Mutational analysis of a nanobody designed against a bacterial antitoxin

The target was a bacterial antitoxin, or possibly one domain of it, with the sequence: MGYYKTIEGKKYDGELLDHAEKMTSGSGDGRISMADAEKLIKAVKDGDSYTDIEKDSVSYIRKNYKWTDAADEWFRAEVKKWAATK

The starting nanobody, numbered sequentially along its chain, was: QVQLVETGGGLVQAGGSLRLSCAASGSVSSLNMMGWFRQAPGKEREFVATIRLVFGNTYYADSVKGRFTISRDNGKNMVYLQMHSLKPEDTAIYYCAAAEKPGGGGAENYDYWGQGTQVTVSS

The predicted pose of the binder on its target:
């Protein structure tokens, strides 16, 4: 049983959402940086599977948080490569 | 569109307390964070506190930690700043701010702003 957060009745990966909250809480423009995106990718890849809850969480974070352009492009490409191996 | 209205400002003795309120109206369901800034005469507007509306995480400027508490009602339409142990340097116009996406503590991360409420702390 994993750690989850619920938003409007839908479950999300709690650790991924905690990361996104922390990554956007500091000083500056509050965007997920390239370094942050690399950390998120590592967290997504933990456990060797790409679950439906992880897919929903990645989609939520991409839609609802701000990103640098480089991080957004890189993260999207990395998720696509990861999904293709599953 | 979101409108923000601050209330609760006033004159208070040093060491005293005040509670500021911010009422949000309009498209409030789209908001993901609300916060407080302040601006003293001759100074830049500075961050005071923020609350992330989806998960309830709170963040504070170091200058107010332990003295101020940001909170909200059960919805997204009321945010409060409880101020204790007030000091003359807390004297400022206090602004409520809101944003549709989470962001850092800089003013540029906020989409909507109130008119401000004056807090004056006398020695």

Nothing was measured experimentally; all structures and outcomes described here were computed.

The first round put asparagine in place of the nanobody's Tyr59 and valine in place of its Gly103. In the prediction, this mutant looked like a large step backward. Tyr59, in CDR2, had rested against the target's Ser25, while Gly103, in CDR3, had grazed the target's Thr24 and Gly30. The mutant could not be placed reliably, and either the lost ring or the crowding from a branched side chain may have been responsible.

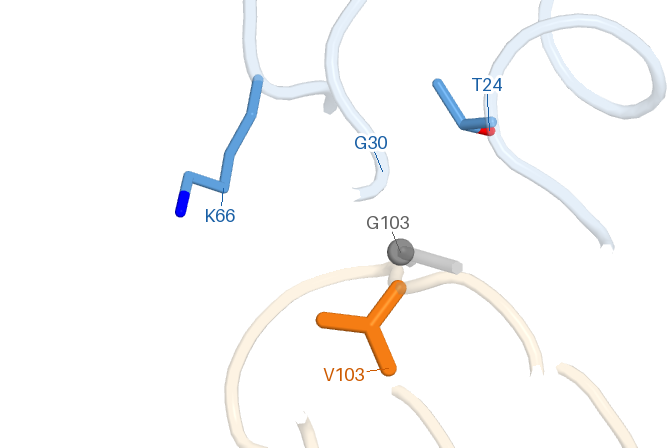
Valine in place of Gly103 near the target's Thr24, Gly30 and Lys66, with the old side chain gray, the new one orange and target residues blue, as in all close-ups. The close-ups each come from a single predicted structure, whose polar contacts are dashed; a bond that most other predictions lack is treated as absent in the text.

The second round introduced valine in place of Arg52 and tyrosine in place of Gly105. Judged against the incumbent, still the starting design, the predicted hold was far looser. Arg52, in CDR2, had formed a salt bridge with the target's Glu21 and hydrogen bonds to its Thr24, neither of which a valine side chain can supply. Gly105, in CDR3, had bonded backbone to backbone with the target's Gly26. The mutations' effects could not be separated.

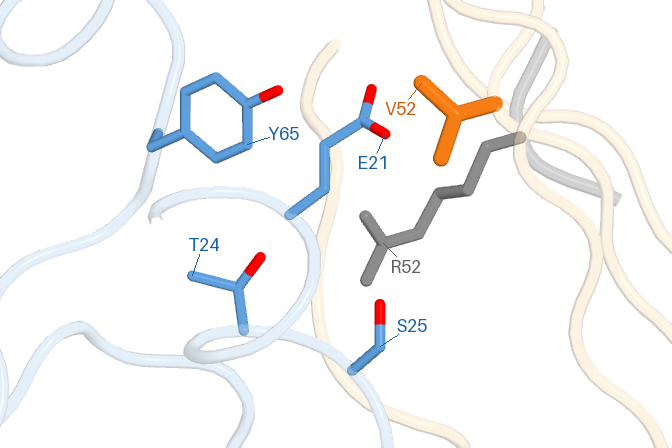
Valine in place of Arg52, with the target's Glu21, Thr24, Ser25 and Tyr65.

Following a third round, with tyrosine in place of Gly104 and lysine in place of Glu108, predicted binding was greatly reduced. The backbone of Gly104 had been hydrogen-bonded to that of the target's Thr24, and Glu108 had only skirted the target's Gly28 and Asp29. A ring might obstruct so close an approach of main chains, although the charge reversal could also have contributed.

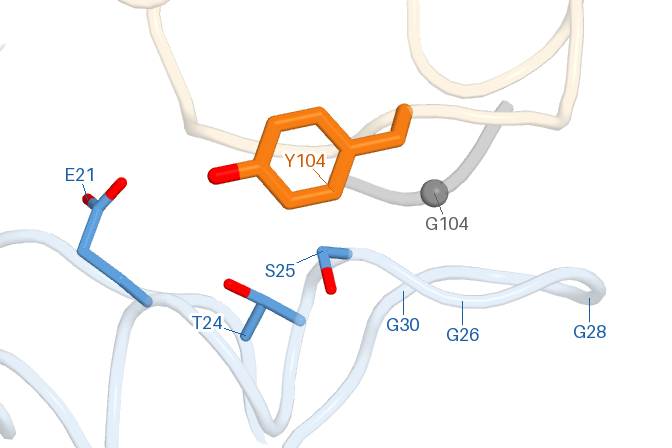
Tyrosine in place of Gly104, overlaid on the incumbent's pose, near the target's Thr24, Ser25 and Gly26.

With aspartate in place of Glu108 in the fourth round, predicted binding was essentially maintained. The shorter side chain kept the charge but gave up the faint contact with the target's Gly28 and Asp29, which apparently mattered little. The incumbent was retained.

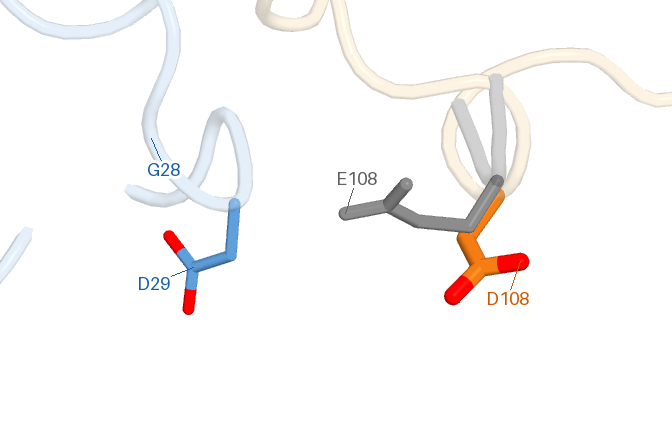
Aspartate in place of Glu108, with the target's Gly28 and Asp29.

The fifth round's mutant, with arginine in place of Ser30, looked about equal to the incumbent in the model. Neither residue at this CDR1 position made lasting contact with the target, so the added charge presumably had no partner. The mutation was not kept.

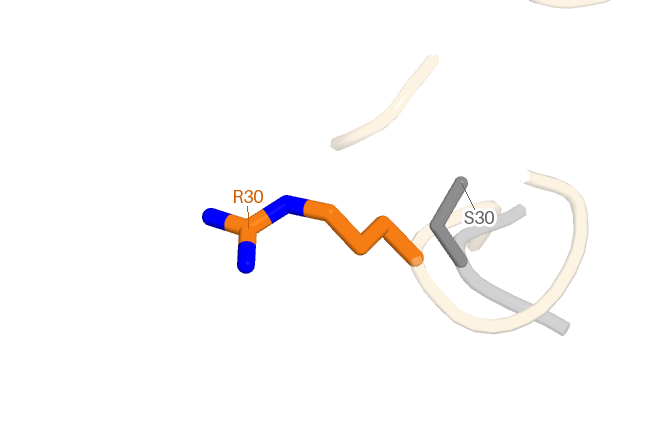
Arginine in place of Ser30, with no target residue near enough to be drawn.

The sixth round combined leucine in place of Phe55 with arginine in place of Gly104. Relative to the incumbent, the modelled grip was much weaker. Phe55, in CDR2, had lain against the target's Lys5, Ile7, Leu17 and Glu21, a patch that the smaller leucine might cover poorly. Arginine also added bulk where Gly104 met the backbone of the target's Thr24, so blame could not be assigned.

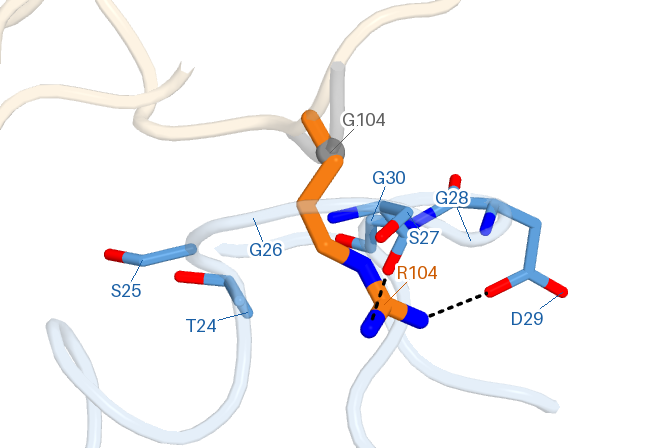
Arginine in place of Gly104, beside the target's Thr24 through Gly30.

Following the seventh round's mutation, glycine in place of Asn57, predicted binding fell sharply. This CDR2 asparagine had formed a hydrogen bond with the target's Glu21, and without it no dependable binding mode emerged. Glycine both removes the amide and frees the backbone, so the cause may have been the missing contact, a slacker loop, or both.

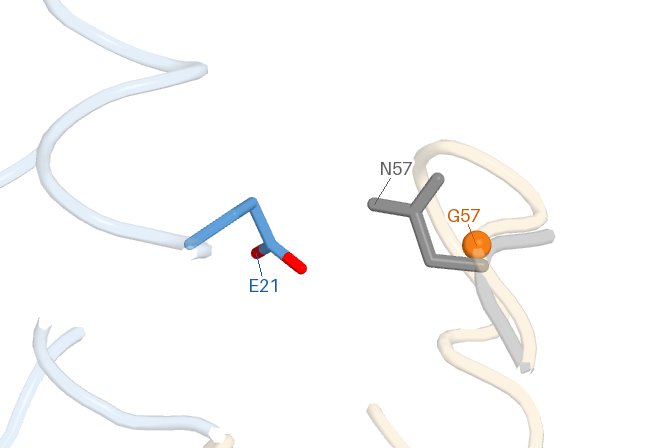
Glycine in place of Asn57, with the target's Glu21.

With lysine in place of Arg52 and arginine in place of Gly104 in the eighth round, binding was expected to be greatly reduced. Lysine keeps the charge that paired with the target's Glu21, but lacks the broad guanidinium group suited to engaging its Thr24 at the same time. Because Gly104 was also replaced, the round could not show whether lysine alone would serve.

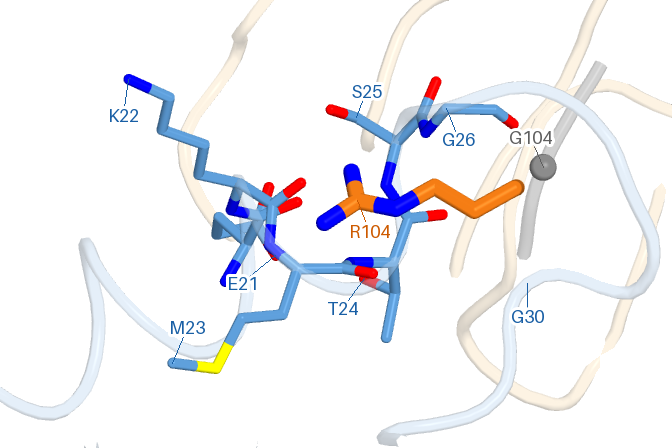
Arginine in place of Gly104, overlaid on the incumbent's pose, near the target's Glu21 through Gly26 and Gly30.

The ninth round's mutant carried alanine in place of Val54 and asparagine in place of Phe55, and it looked like a major setback in the prediction. Val54 had leaned on the target's Ile7, adjoining the patch covered by Phe55. Shrinking one side chain and making the other polar probably stripped much of the hydrophobic contact from CDR2.

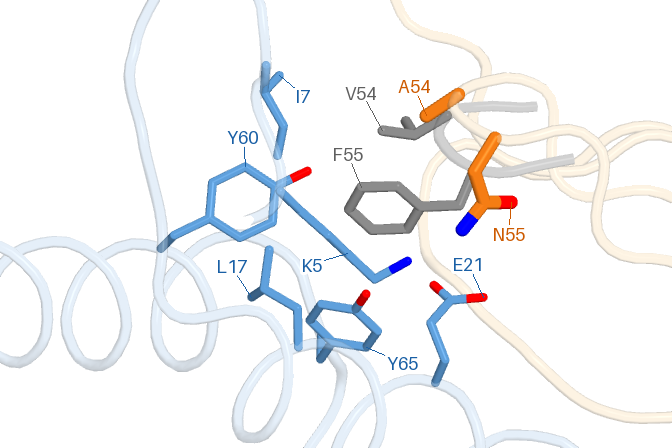
Alanine in place of Val54 and asparagine in place of Phe55, overlaid on the incumbent's pose, near the target's Lys5, Ile7, Leu17 and Glu21.

The tenth round placed tyrosine in place of Arg52 and leucine in place of Tyr59. Compared with the incumbent, the computed hold was far looser. Tyrosine can donate a hydrogen bond but cannot form the salt bridge to the target's Glu21, and leucine removed the ring that had met the target's Ser25. Either loss was a plausible cause.

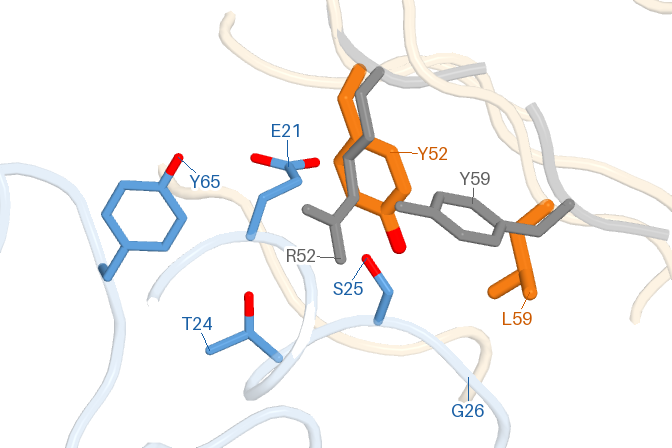
Tyrosine in place of Arg52 and leucine in place of Tyr59, near the target's Glu21, Thr24 and Ser25.

Following the eleventh round, with arginine in place of Gly103, predicted binding was severely reduced. The glycine had only brushed the target's Thr24 and Gly30, so lost contacts hardly explained the result. More likely, this position needed glycine's small size or backbone freedom, which would also fit the first round's result with valine.

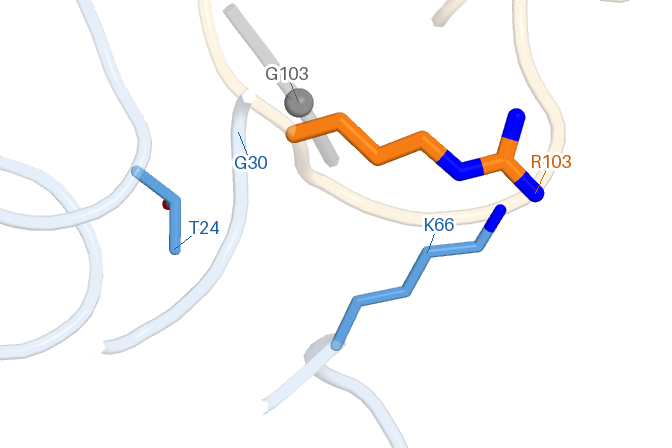
Arginine in place of Gly103, with the target's Thr24, Gly30 and Lys66.

With phenylalanine in place of Gly106 in the twelfth round, binding was again predicted to drop steeply. This CDR3 glycine had made only glancing contact with the target's Gly28. The contacts offered no clear explanation, but a large ring may have crowded the target's loop or reshaped CDR3.

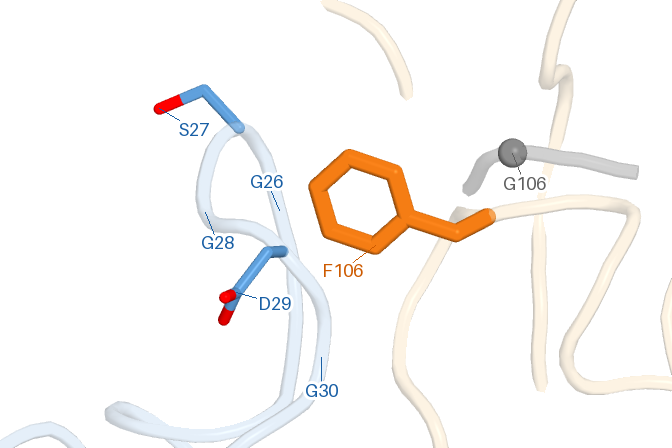
Phenylalanine in place of Gly106, beside the target's Gly26 through Gly30.

The thirteenth round's mutant, with proline in place of Lys101, looked far worse than the incumbent in the model. Lys101 had lain against the target's Lys66, presumably through its hydrocarbon stem, since the charges are alike. Proline shortens that reach and constrains the backbone, and may have redirected CDR3.

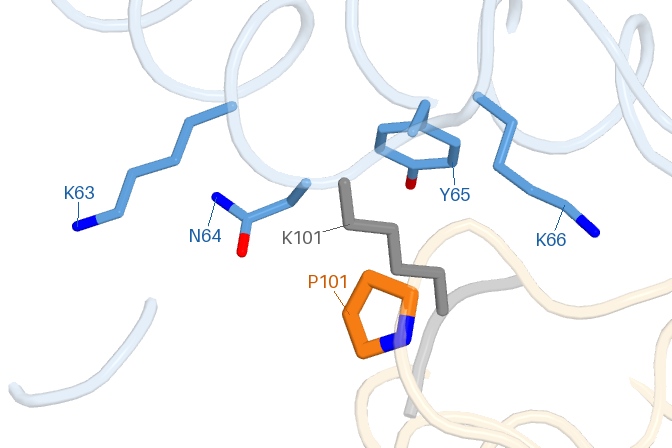
Proline in place of Lys101, overlaid on the incumbent's pose, near the target's Lys63, Asn64, Tyr65 and Lys66.

The fourteenth round introduced asparagine in place of Gly105. Judged against the incumbent, the predicted hold was firmer. The backbone hydrogen bond with the target's Gly26 survived, and the new residue also settled against that glycine. Asparagine tolerates many backbone conformations otherwise typical of glycine, so it may have added contact while preserving the loop's shape. This variant became the incumbent.

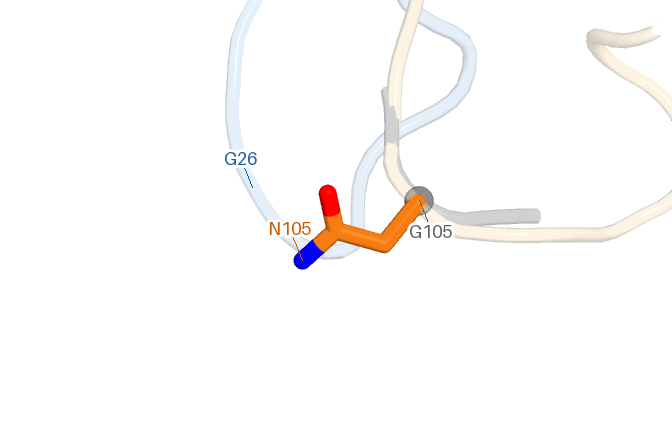
Asparagine in place of Gly105, with the target's Gly26.

Following the fifteenth round, which put arginine in place of Gly103 in the new incumbent, predicted binding was greatly reduced. The glycine had sat lightly against the target's Thr24, Ser25, Gly30 and Lys66, and the mutant had no reliable placement. The repeated result supported the inference that this position had little room for a large side chain.

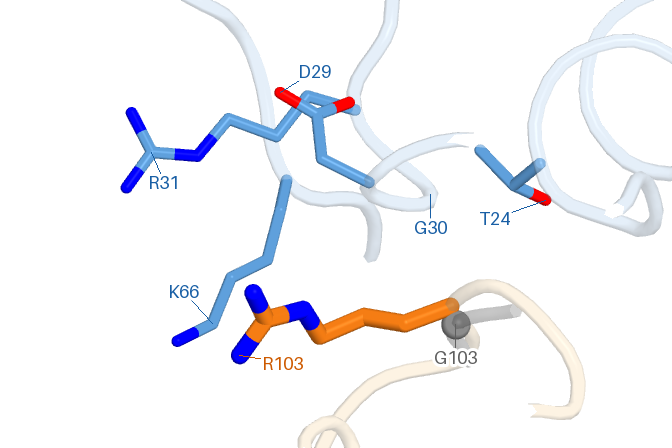
Arginine in place of Gly103, with the target's Thr24, Asp29, Gly30, Arg31 and Lys66.

With arginine in place of Ser30 and asparagine in place of Pro102 in the sixteenth round, predicted binding was greatly enhanced. Asn102 kept the proline's contact with the target's Tyr65 and added backbone hydrogen bonds to the target's Asn64 and Lys66. Proline lacks a backbone amide hydrogen, so replacing it plausibly enabled this pairing. Arg30 still made no lasting contact and had been neutral in the fifth round, but Asn102 was never tested alone, so the gain belonged to the pair.

Elsewhere, the nanobody's Asn32 gained a hydrogen bond and close contact with the target's Asn64. Asn57 came to rest against the target's Glu21 as Phe55 lost contact with it, and Asn109 lost its hydrogen bond to the target's Lys66. Both mutations were carried forward, alongside Asn105.

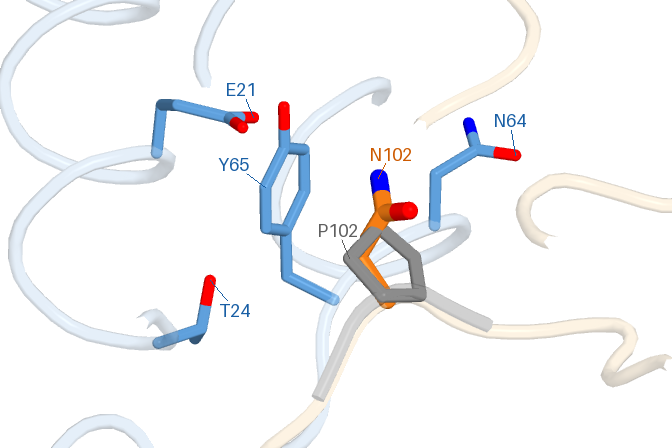
Asparagine in place of Pro102, with the target's Glu21, Thr24, Asn64 and Tyr65.

The seventeenth round's mutant had threonine in place of Val28 and aspartate in place of Glu108, and in the prediction it looked like neither a gain nor a loss. Neither position contacted the target consistently, before or after. The hydrogen bond from Asn57 to the target's Glu21 disappeared without evident cost, suggesting that the seventh round's loss involved more than that bond. The incumbent stood.

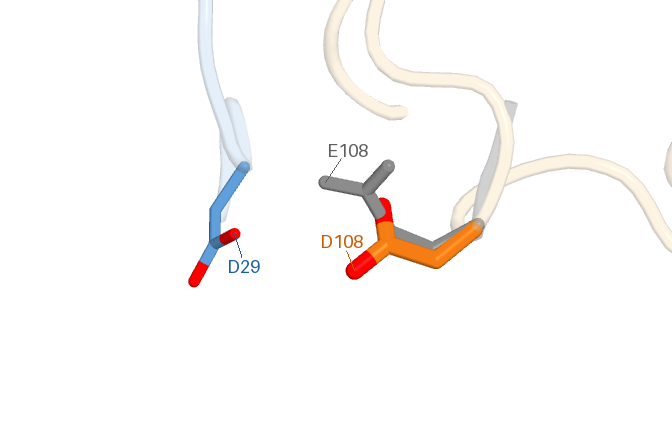
Aspartate in place of Glu108, with the target's Asp29.

The eighteenth round paired glutamine in place of Gly104 with tryptophan in place of Asn109. Against the incumbent, the modelled hold was much looser. Gly104 had been bonded through its backbone to the target's Thr24 and Gly30, and Asn109 had rested on the target's Lys66. Either larger side chain might have pushed CDR3 away.

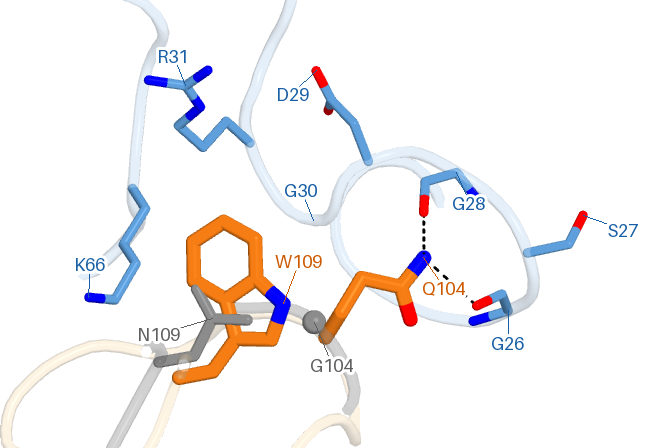
Glutamine in place of Gly104 and tryptophan in place of Asn109, near the target's Gly26 through Arg31 and Lys66.

The best design overall was that of the sixteenth round, carrying Arg30, Asn102 and Asn105. It was predicted to bind far better than the starting nanobody, although its interface was modelled with only moderate confidence, and the contact between Asn105 and the target's Gly26 was no longer prominent.

Its sequence was: QVQLVETGGGLVQAGGSLRLSCAASGSVSRLNMMGWFRQAPGKEREFVATIRLVFGNTYYADSVKGRFTISRDNGKNMVYLQMHSLKPEDTAIYYCAAAEKNGGNGAENYDYWGQGTQVTVSS

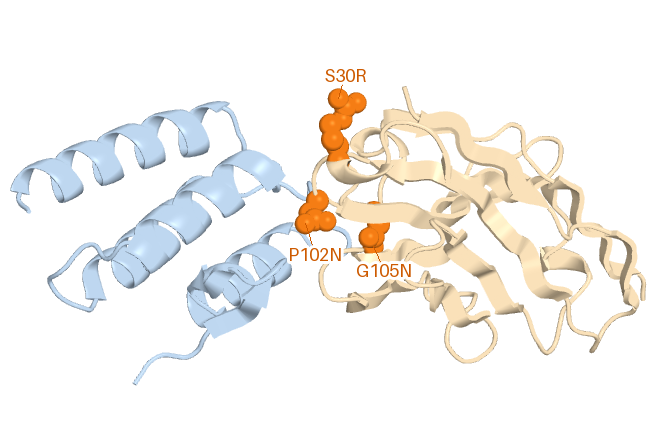
The whole final complex, with the target pale blue, the nanobody pale orange and the side chains that differ from the start as orange spheres.

Taken together, the predictions favored a CDR2 that met the target's Glu21 and Thr24 with arginine at position 52, supported by the polar groups of Asn57 and Tyr59, and that covered the target's Ile7 and Leu17 with the hydrophobic Val54 and Phe55. Of these, only Asn57 was mutated alone, so the case for the others rested on contacts and paired mutations.

In CDR3, the predictions favored close approach of main chains: glycine at 104 against the target's Thr24 and Gly30, asparagine over glycine at 105, and, at 102, a residue such as asparagine able to pair with the backbone of the target's Asn64 and Lys66. The nanobody's Asn32, Lys101 and Asn109 flanked that same stretch of the target. The changes to avoid were bulky side chains at 103 and 106, and probably at 104, along with proline at 101, glycine at 57, and probably any loss of the charged or hydrophobic contacts of CDR2. The substitutions tried at 28 and 30, and aspartate at 108, showed no predicted benefit of their own.